The target is a bacterial PIN domain-containing protein, and the binder is a nanobody, a single antibody variable domain.

Target sequence: MANDAARGTLVDSNVLIDLFTEDPTWCAWSFDRLAAAADRGPLLINHVIYAEVSVRFTRYEDLEEALGRDAFLRAELPWTAAFLAGKCFLGYRSRGGTKTSPLPDFFIGAHAAVMKLPLLTRDTARYRTYFPTVELITPES

Starting nanobody: QVQLQESGGGLVQAGGSLRLSCAVSGIPVSSDAKYWYRQAPGKQRELVAIILSSGEVDYADSAKGRFTISRDNTKNTVYLQMDNLKPEDTAVYYCNALKNLLPYWGQGTQVTVSS

The predicted pose of the binder on its target:
Amino acid sequence: MANDAARGTLVDSNVLIDLFTEDPTWCAWSFDRLAAAADRGPLLINHVIYAEVSVRFTRYEDLEEALGRDAFLRAELPWTAAFLAGKCFLGYRSRGGTKTSPLPDFFIGAHAAVMKLPLLTRDTARYRTYFPTVELITPES
Amino acid sequence: QVQLQESGGGLVQAGGSLRLSCAVSGIPVSSDAKYWYRQAPGKQRELVAIILSSGEVDYADSAKGRFTISRDNTKNTVYLQMDNLKPEDTAVYYCNALKNLLPYWGQGTQVTVSS
């Protein structure tokens, strides 16, 4: 069970949002990369990714219908990833970051790092800075 | 259940035209974006054209000016009109839809362009 998450692809919220909103610039790219990742193995999301996507939905039931039950494995955030996210946040603050609590990107990046998952995302800057060992699937790759 | 069935492929001379059809069942054709992909032997699958639920369209560079994606909501069908065909357009063409973030593919239709 836990090892299934290690073989999959963690899918960042911006990719899912592109698909839900049919973003005129990114919908095709995000679809193409998601479909390719699905061919290689399971697609994973976690609670943080779910929470970020949920901003687009009024009702819990609407998001559940849009995601479906079978498209994604809903992976638990490991405690070690939560700890790493806190440490990366300290690094962010030491570099002059102004946020007063850990950013979603730190949890998402830490999850990918600890579980050695490729991360499918459009937004790379923070992940490259704080999680350089994570394999990113991005528009530049 | 969402199902997609392509048709309209065949053998055509270079410079010719074909119109591919994708019959969609289980969802309205306009409910989400629809895609045409192609895959030539030994190559990776590549995007050809997209039509968004709004009706807005876009094309891969290799298709621009020669291919036109469209849909007919009453027949629940997506089309790909392919004009000025070239031998490098030879491939299996697939239509695709996304429902609940699950991709659904048709079985494909072969297009062969002879020189």

The site is formed by helices and their adjoining loops. It offers nonpolar side chains, including L19, F20, F31 and F72, alongside the acidic E22, D32, D39, E65 and D70. The nanobody meets it with all three complementarity-determining regions (CDRs) and with its framework, where Y37 hydrogen-bonds to target D32, R45 forms a salt bridge with target D39, and W105 rests on target F31. Residues are numbered sequentially along each chain, without an antibody numbering scheme.

All structures and binding effects described here are model predictions, not experimental results. Each design is made from, and compared with, the best one so far, called the template, which is initially the starting nanobody.

The first design carries L52A, shortening a CDR2 leucine that lies against target C27. It scores far below the template. The model finds no reliable placement for it, so the cause must be inferred: alanine probably cannot reach the surface that leucine covers.

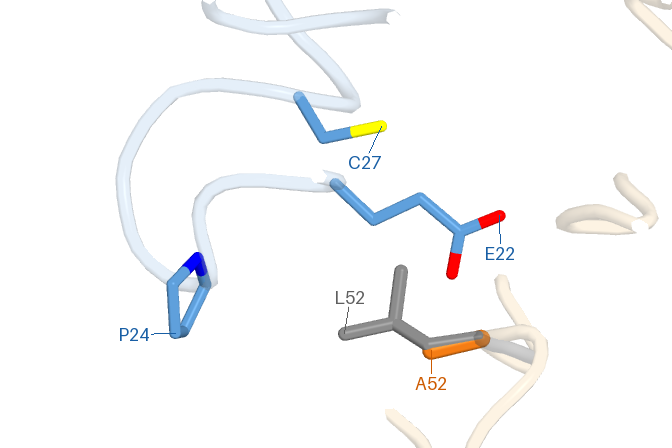
L52A is superposed on the template's pose near target E22, P24 and C27, with the old side chain gray, the new one orange and target residues blue. Only one of the repeated predictions is pictured each time, with dashes for its possible hydrogen bonds; the description keeps to bonds found in a majority of the models.

In CDR3, L98I replaces a leucine that touches target L19 and F31. By the model, this design is much less likely to bind, and its position on the target is uncertain. Isoleucine matches leucine in size but branches closer to the backbone, which suggests that shape matters here as well as hydrophobicity.

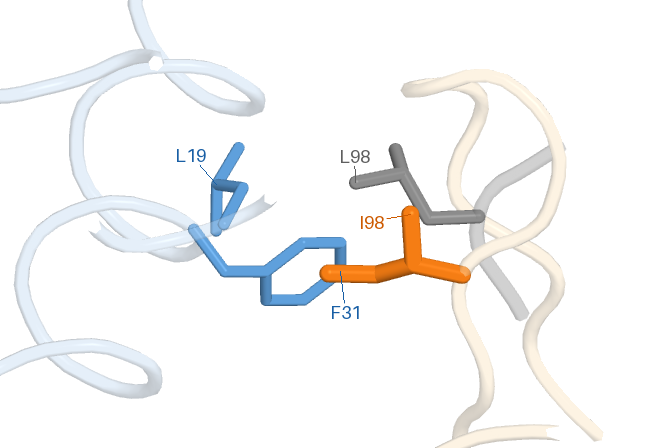
L98I is shown with target L19 and F31.

S53D changes a CDR2 serine that hydrogen-bonds to target E22 through both its backbone and its side chain. The design falls far below the template, with no dependable complex predicted. Aspartate exchanges a hydrogen-bond donor for a negative charge, which the target glutamate would be expected to repel.

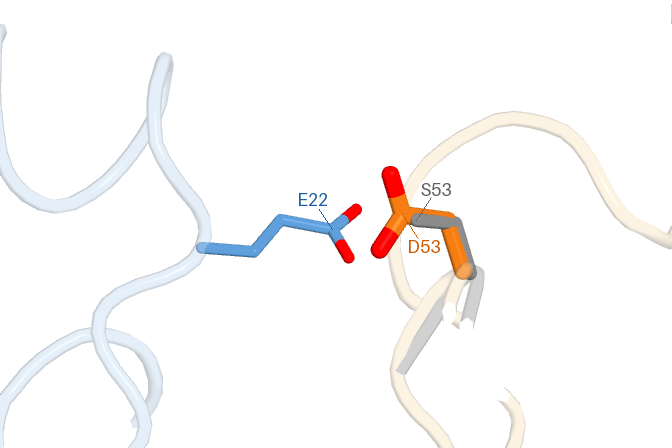
S53D is superposed on the template's pose beside target E22.

E56F/N96F introduces two aromatic rings. In the template, E56 of CDR2 only grazes target P24, while N96 of CDR3 lies against target F31. Predicted binding becomes much less likely, and no clear arrangement emerges. A ring at position 96 might crowd F31, but the effects of the two mutations cannot be separated.

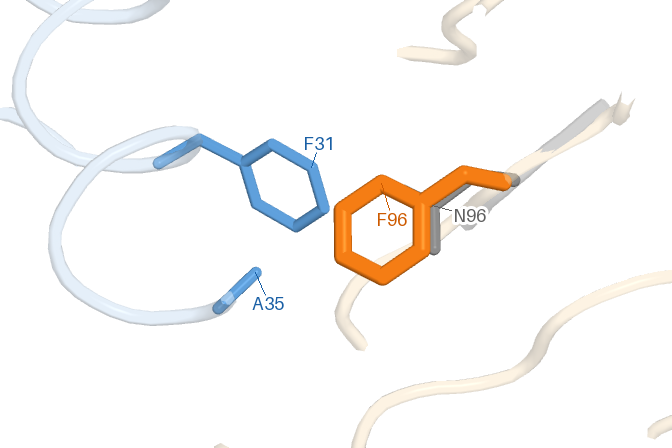
N96F is superposed on the template's pose near target F31 and A35.

A33R lengthens a CDR1 alanine whose backbone hydrogen-bonds to target E22. It scores far below the template and cannot be placed with confidence. Although arginine complements the glutamate's charge, there may be no room for it where the nanobody's backbone comes so close to the target.

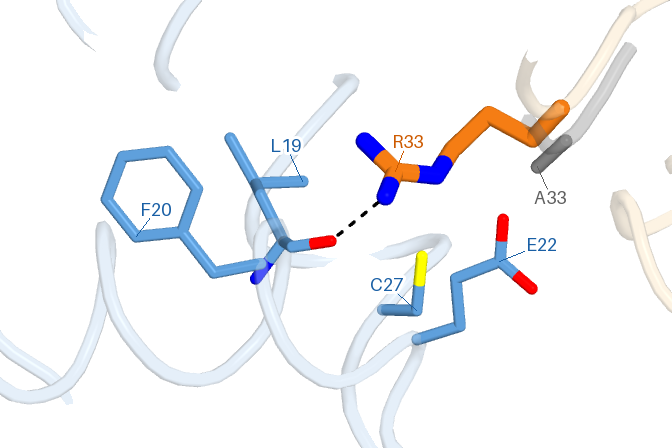
A33R is shown with target L19, F20, E22 and C27.

L102I alters a CDR3 leucine resting on target A71. The design scores about level with the template, which is retained. Isoleucine makes the same contact, so this position appears less sensitive to branching than position 98.

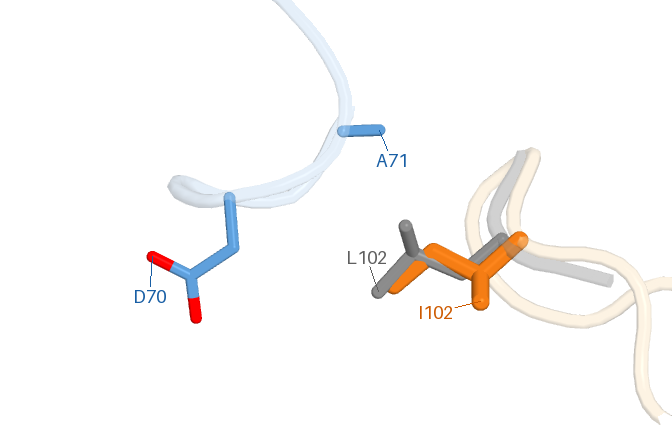
L102I is shown beside target D70 and A71.

A33V/L98V puts valine in place of both the alanine bonded to target E22 and the leucine touching target L19 and F31. The model rates the pair much less likely to bind and gives no trustworthy structure. Valine adds bulk at position 33 and shortens the reach at position 98, and either change could be responsible.

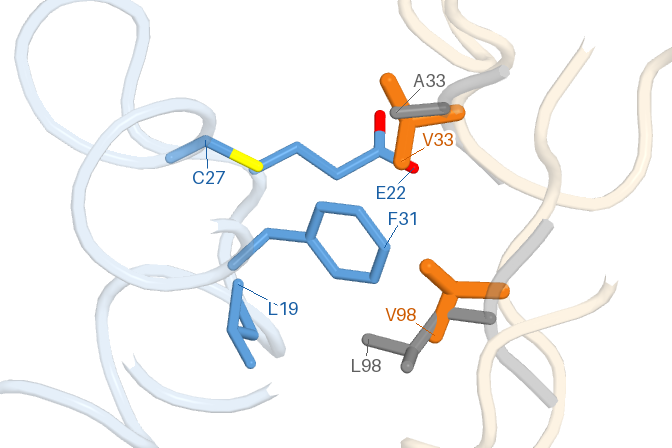
A33V and L98V are shown with target L19, E22, C27 and F31.

Y35E replaces a CDR1 tyrosine that lies against target F31. This design ends up far below the template, its binding geometry unresolved. The likely cost is twofold: an aromatic contact is lost, and a carboxylate is brought against a nonpolar ring that cannot compensate it for shedding water.

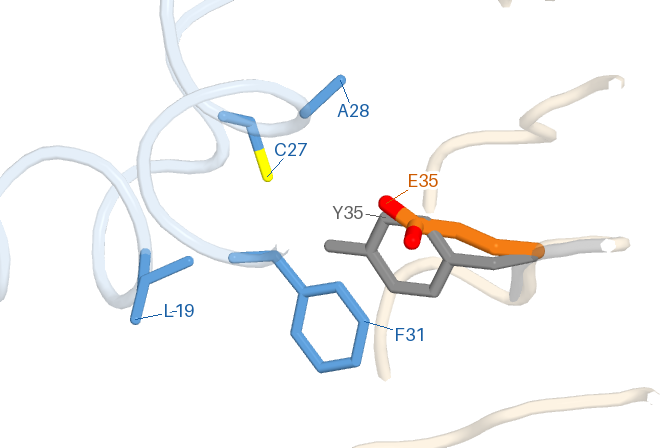
Y35E is superposed on the template's pose near target L19, C27, A28 and F31.

Y35F removes only the hydroxyl from the same tyrosine beside target F31. By the model, binding is about as likely as before, and the mutation is not carried forward. Phenylalanine keeps the F31 contact, suggesting that the ring does most of the work. Elsewhere, the nanobody's D32 comes close to the like-charged target E22, with no evident net penalty.

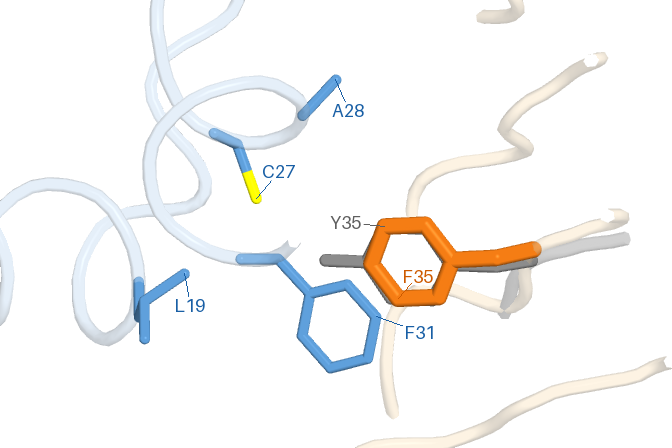
Y35F is shown with target L19, C27, A28 and F31.

A33N gives a polar amide to the CDR1 position whose backbone bonds to target E22. It scores far below the template, and the model cannot settle on a complex. Taken with the arginine and valine designs, this points to limited space at position 33, whatever the chemistry of the side chain.

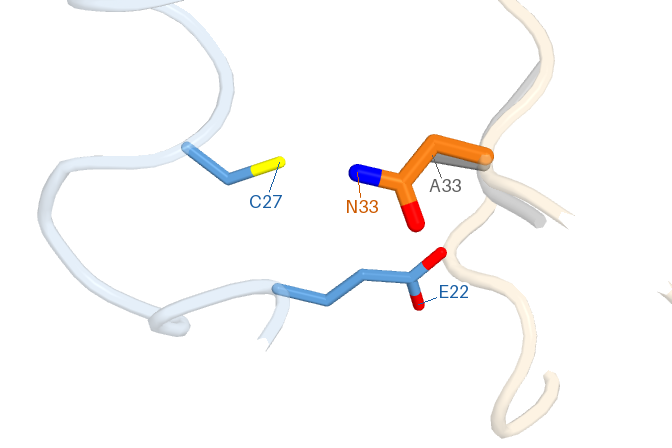
A33N is superposed on the template's pose near target E22 and C27.

E56M/P103I changes the CDR2 glutamate that grazes target P24 and a CDR3 proline that touches target F31. The design scores far above the template and takes its place. M56 now packs against P24, while I103 keeps the F31 contact and also reaches target A35. Both mutations extend nonpolar contact, and the first also removes a negative charge facing an acidic target. These are plausible sources of the gain, but neither mutation is tested alone, so the credit belongs to the pair.

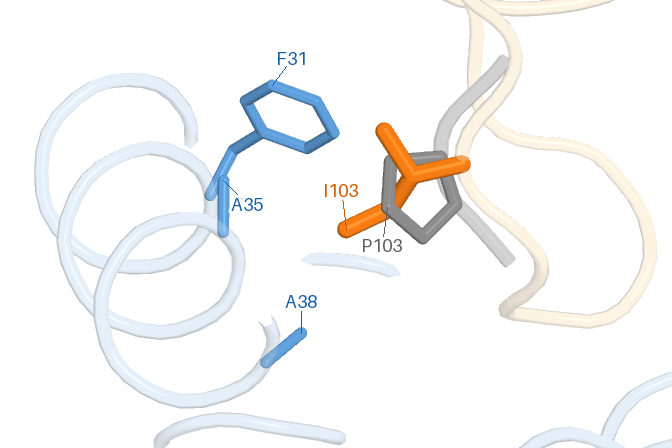
P103I is shown with target F31, A35 and A38.

On this new template, L52E/S54E replaces the CDR2 leucine against target C27 and a serine in marginal contact with target E22. Binding is predicted to be much less likely, with no reliable docked structure. Lost nonpolar packing and repulsion between the added carboxylates and E22 could both contribute.

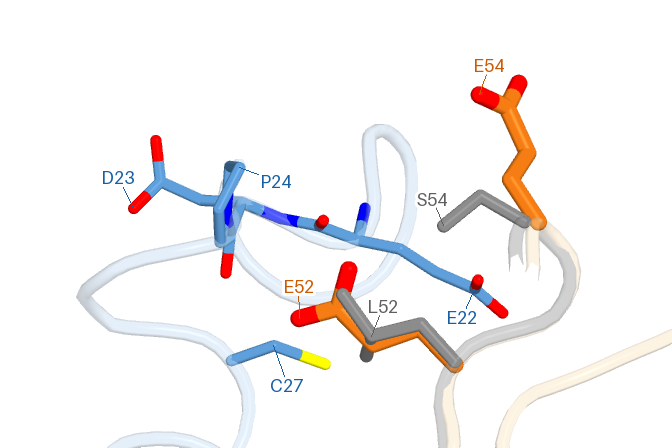
L52E and S54E are superposed on the template's pose near target E22, D23, P24 and C27.

L52I/L98S changes two leucines, the first touching target C27 and the second target L19 and F31. The result lies far below the template. I52 rests against target E22 instead of C27, and S98 loses L19 and hardly reaches F31. Both nonpolar contacts are thus disturbed, and their shares in the decline are unknown.

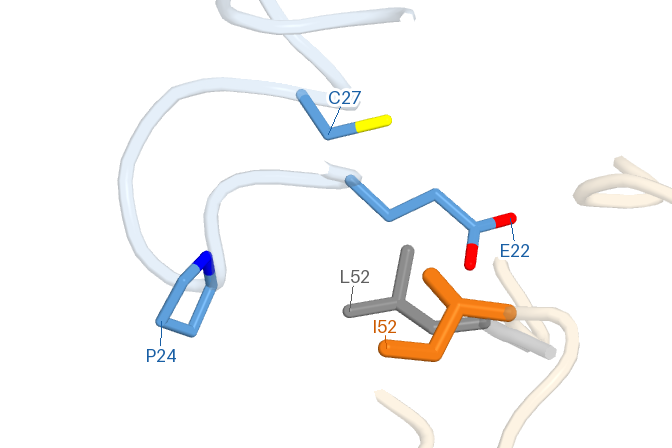
L52I is shown with target E22, P24 and C27.

L101M changes a CDR3 leucine that, in the current template, sits among target L19, F20, L67 and F72. The model finds this design more likely to bind, and it becomes the template. Methionine touches the same residues, so the contacts alone do not explain the gain. Its flexible, unbranched chain may conform better to this hydrophobic pocket.

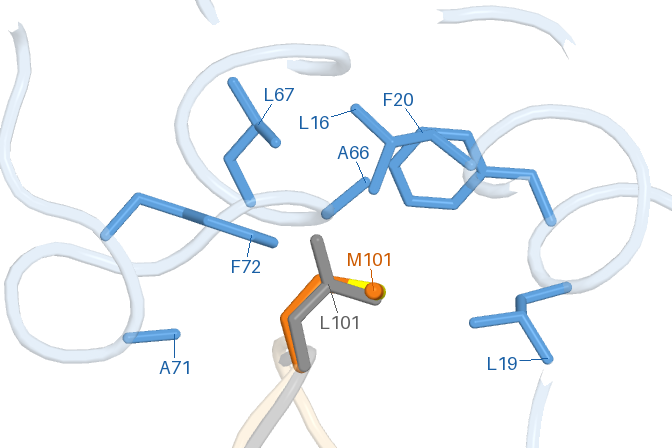
L101M is shown among target L16, L19, F20, A66, L67, A71 and F72.

D32R reverses the charge of a nanobody CDR1 aspartate that only brushes target E22. The design scores about the same as the template and is not adopted. Arginine nevertheless forms a salt bridge with E22 and a hydrogen bond to the backbone of target L19. The cost of desolvating and immobilizing a long, charged side chain may cancel what these bonds provide.

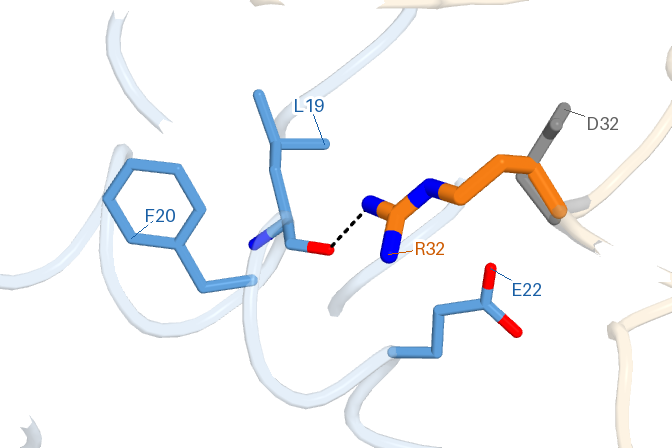
The nanobody's D32R is shown with target L19, F20 and E22.

L102R replaces the CDR3 leucine that now lies against target D70 and A71. The predicted likelihood of binding hardly moves, and the template stays. Arginine makes no persistent contact, even with the acidic D70. Since the leucine's packing is lost at little apparent cost, this side chain is probably peripheral to recognition.

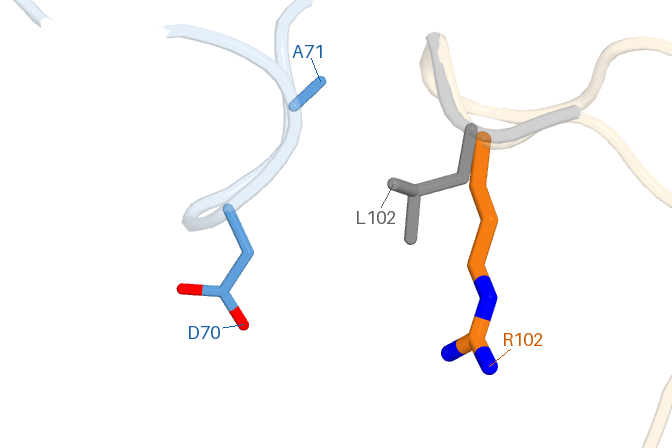
L102R is shown beside target D70 and A71.

Y35S substitutes a small polar residue for the CDR1 tyrosine on target F31. It scores below the template. Serine scarcely reaches F31, and other contacts shift. Nanobody I50 gains contact with target F31 and nanobody L52 with target E22, while I103 trades target F31 for L34. The nanobody also loses the A33 backbone bond to target E22 and the L98 contact with target L19. The ring at position 35 therefore seems to help hold the surrounding interface in register.

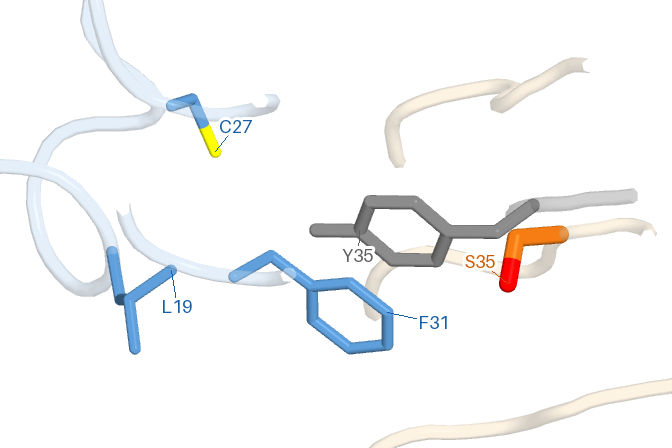
Y35S is shown with target L19, C27 and F31.

The best design overall is E56M/L101M/P103I. It scores far above the starting nanobody, and its interface is predicted with confidence.

Final nanobody: QVQLQESGGGLVQAGGSLRLSCAVSGIPVSSDAKYWYRQAPGKQRELVAIILSSGMVDYADSAKGRFTISRDNTKNTVYLQMDNLKPEDTAVYYCNALKNMLIYWGQGTQVTVSS

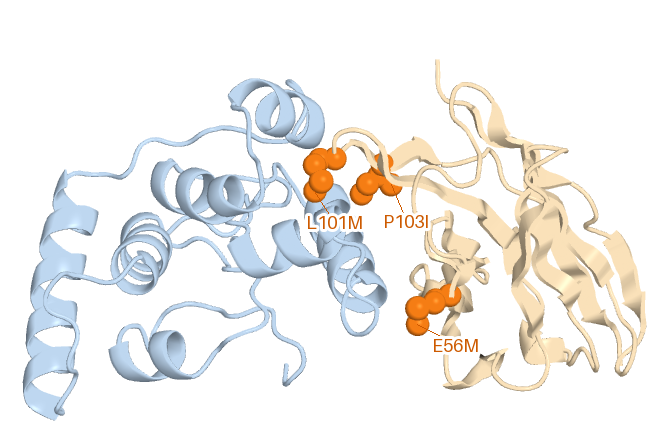
The whole final complex is shown with the target pale blue, the nanobody pale orange and the side chains that differ from the start as orange spheres.

The predictions favor a binder that covers this target's nonpolar surface with closely fitting side chains. Target F31 is the center, surrounded by nanobody Y35, Y37, N96, L98 and I103. Position 35 does best with an aromatic ring, either tyrosine or phenylalanine, and position 98 with leucine, which even its isomer does not replace. Leucine is also preferred at position 52, against target C27, and methionine at position 101, in the pocket of target L19, F20, L67 and F72. Methionine at 56 and isoleucine at 103 are favored as a pair, extending the packing to target P24 and A35.

Around this core, the model prefers a small alanine at 33 and a serine at 53, both hydrogen-bonded to target E22. The framework bonds from Y37 and R45 to target D32 and D39 persist in the final design, as does the bond from nanobody N100 to the backbone of target E65, though no mutation tests them. Nanobody positions 32 and 102 accept the changes tried without predicted benefit, even when a salt bridge is added. By the model, the things to avoid are extra bulk at position 33, new acidic side chains facing target E22 or F31, and shortening the side chains that cover target L19, C27 and F31.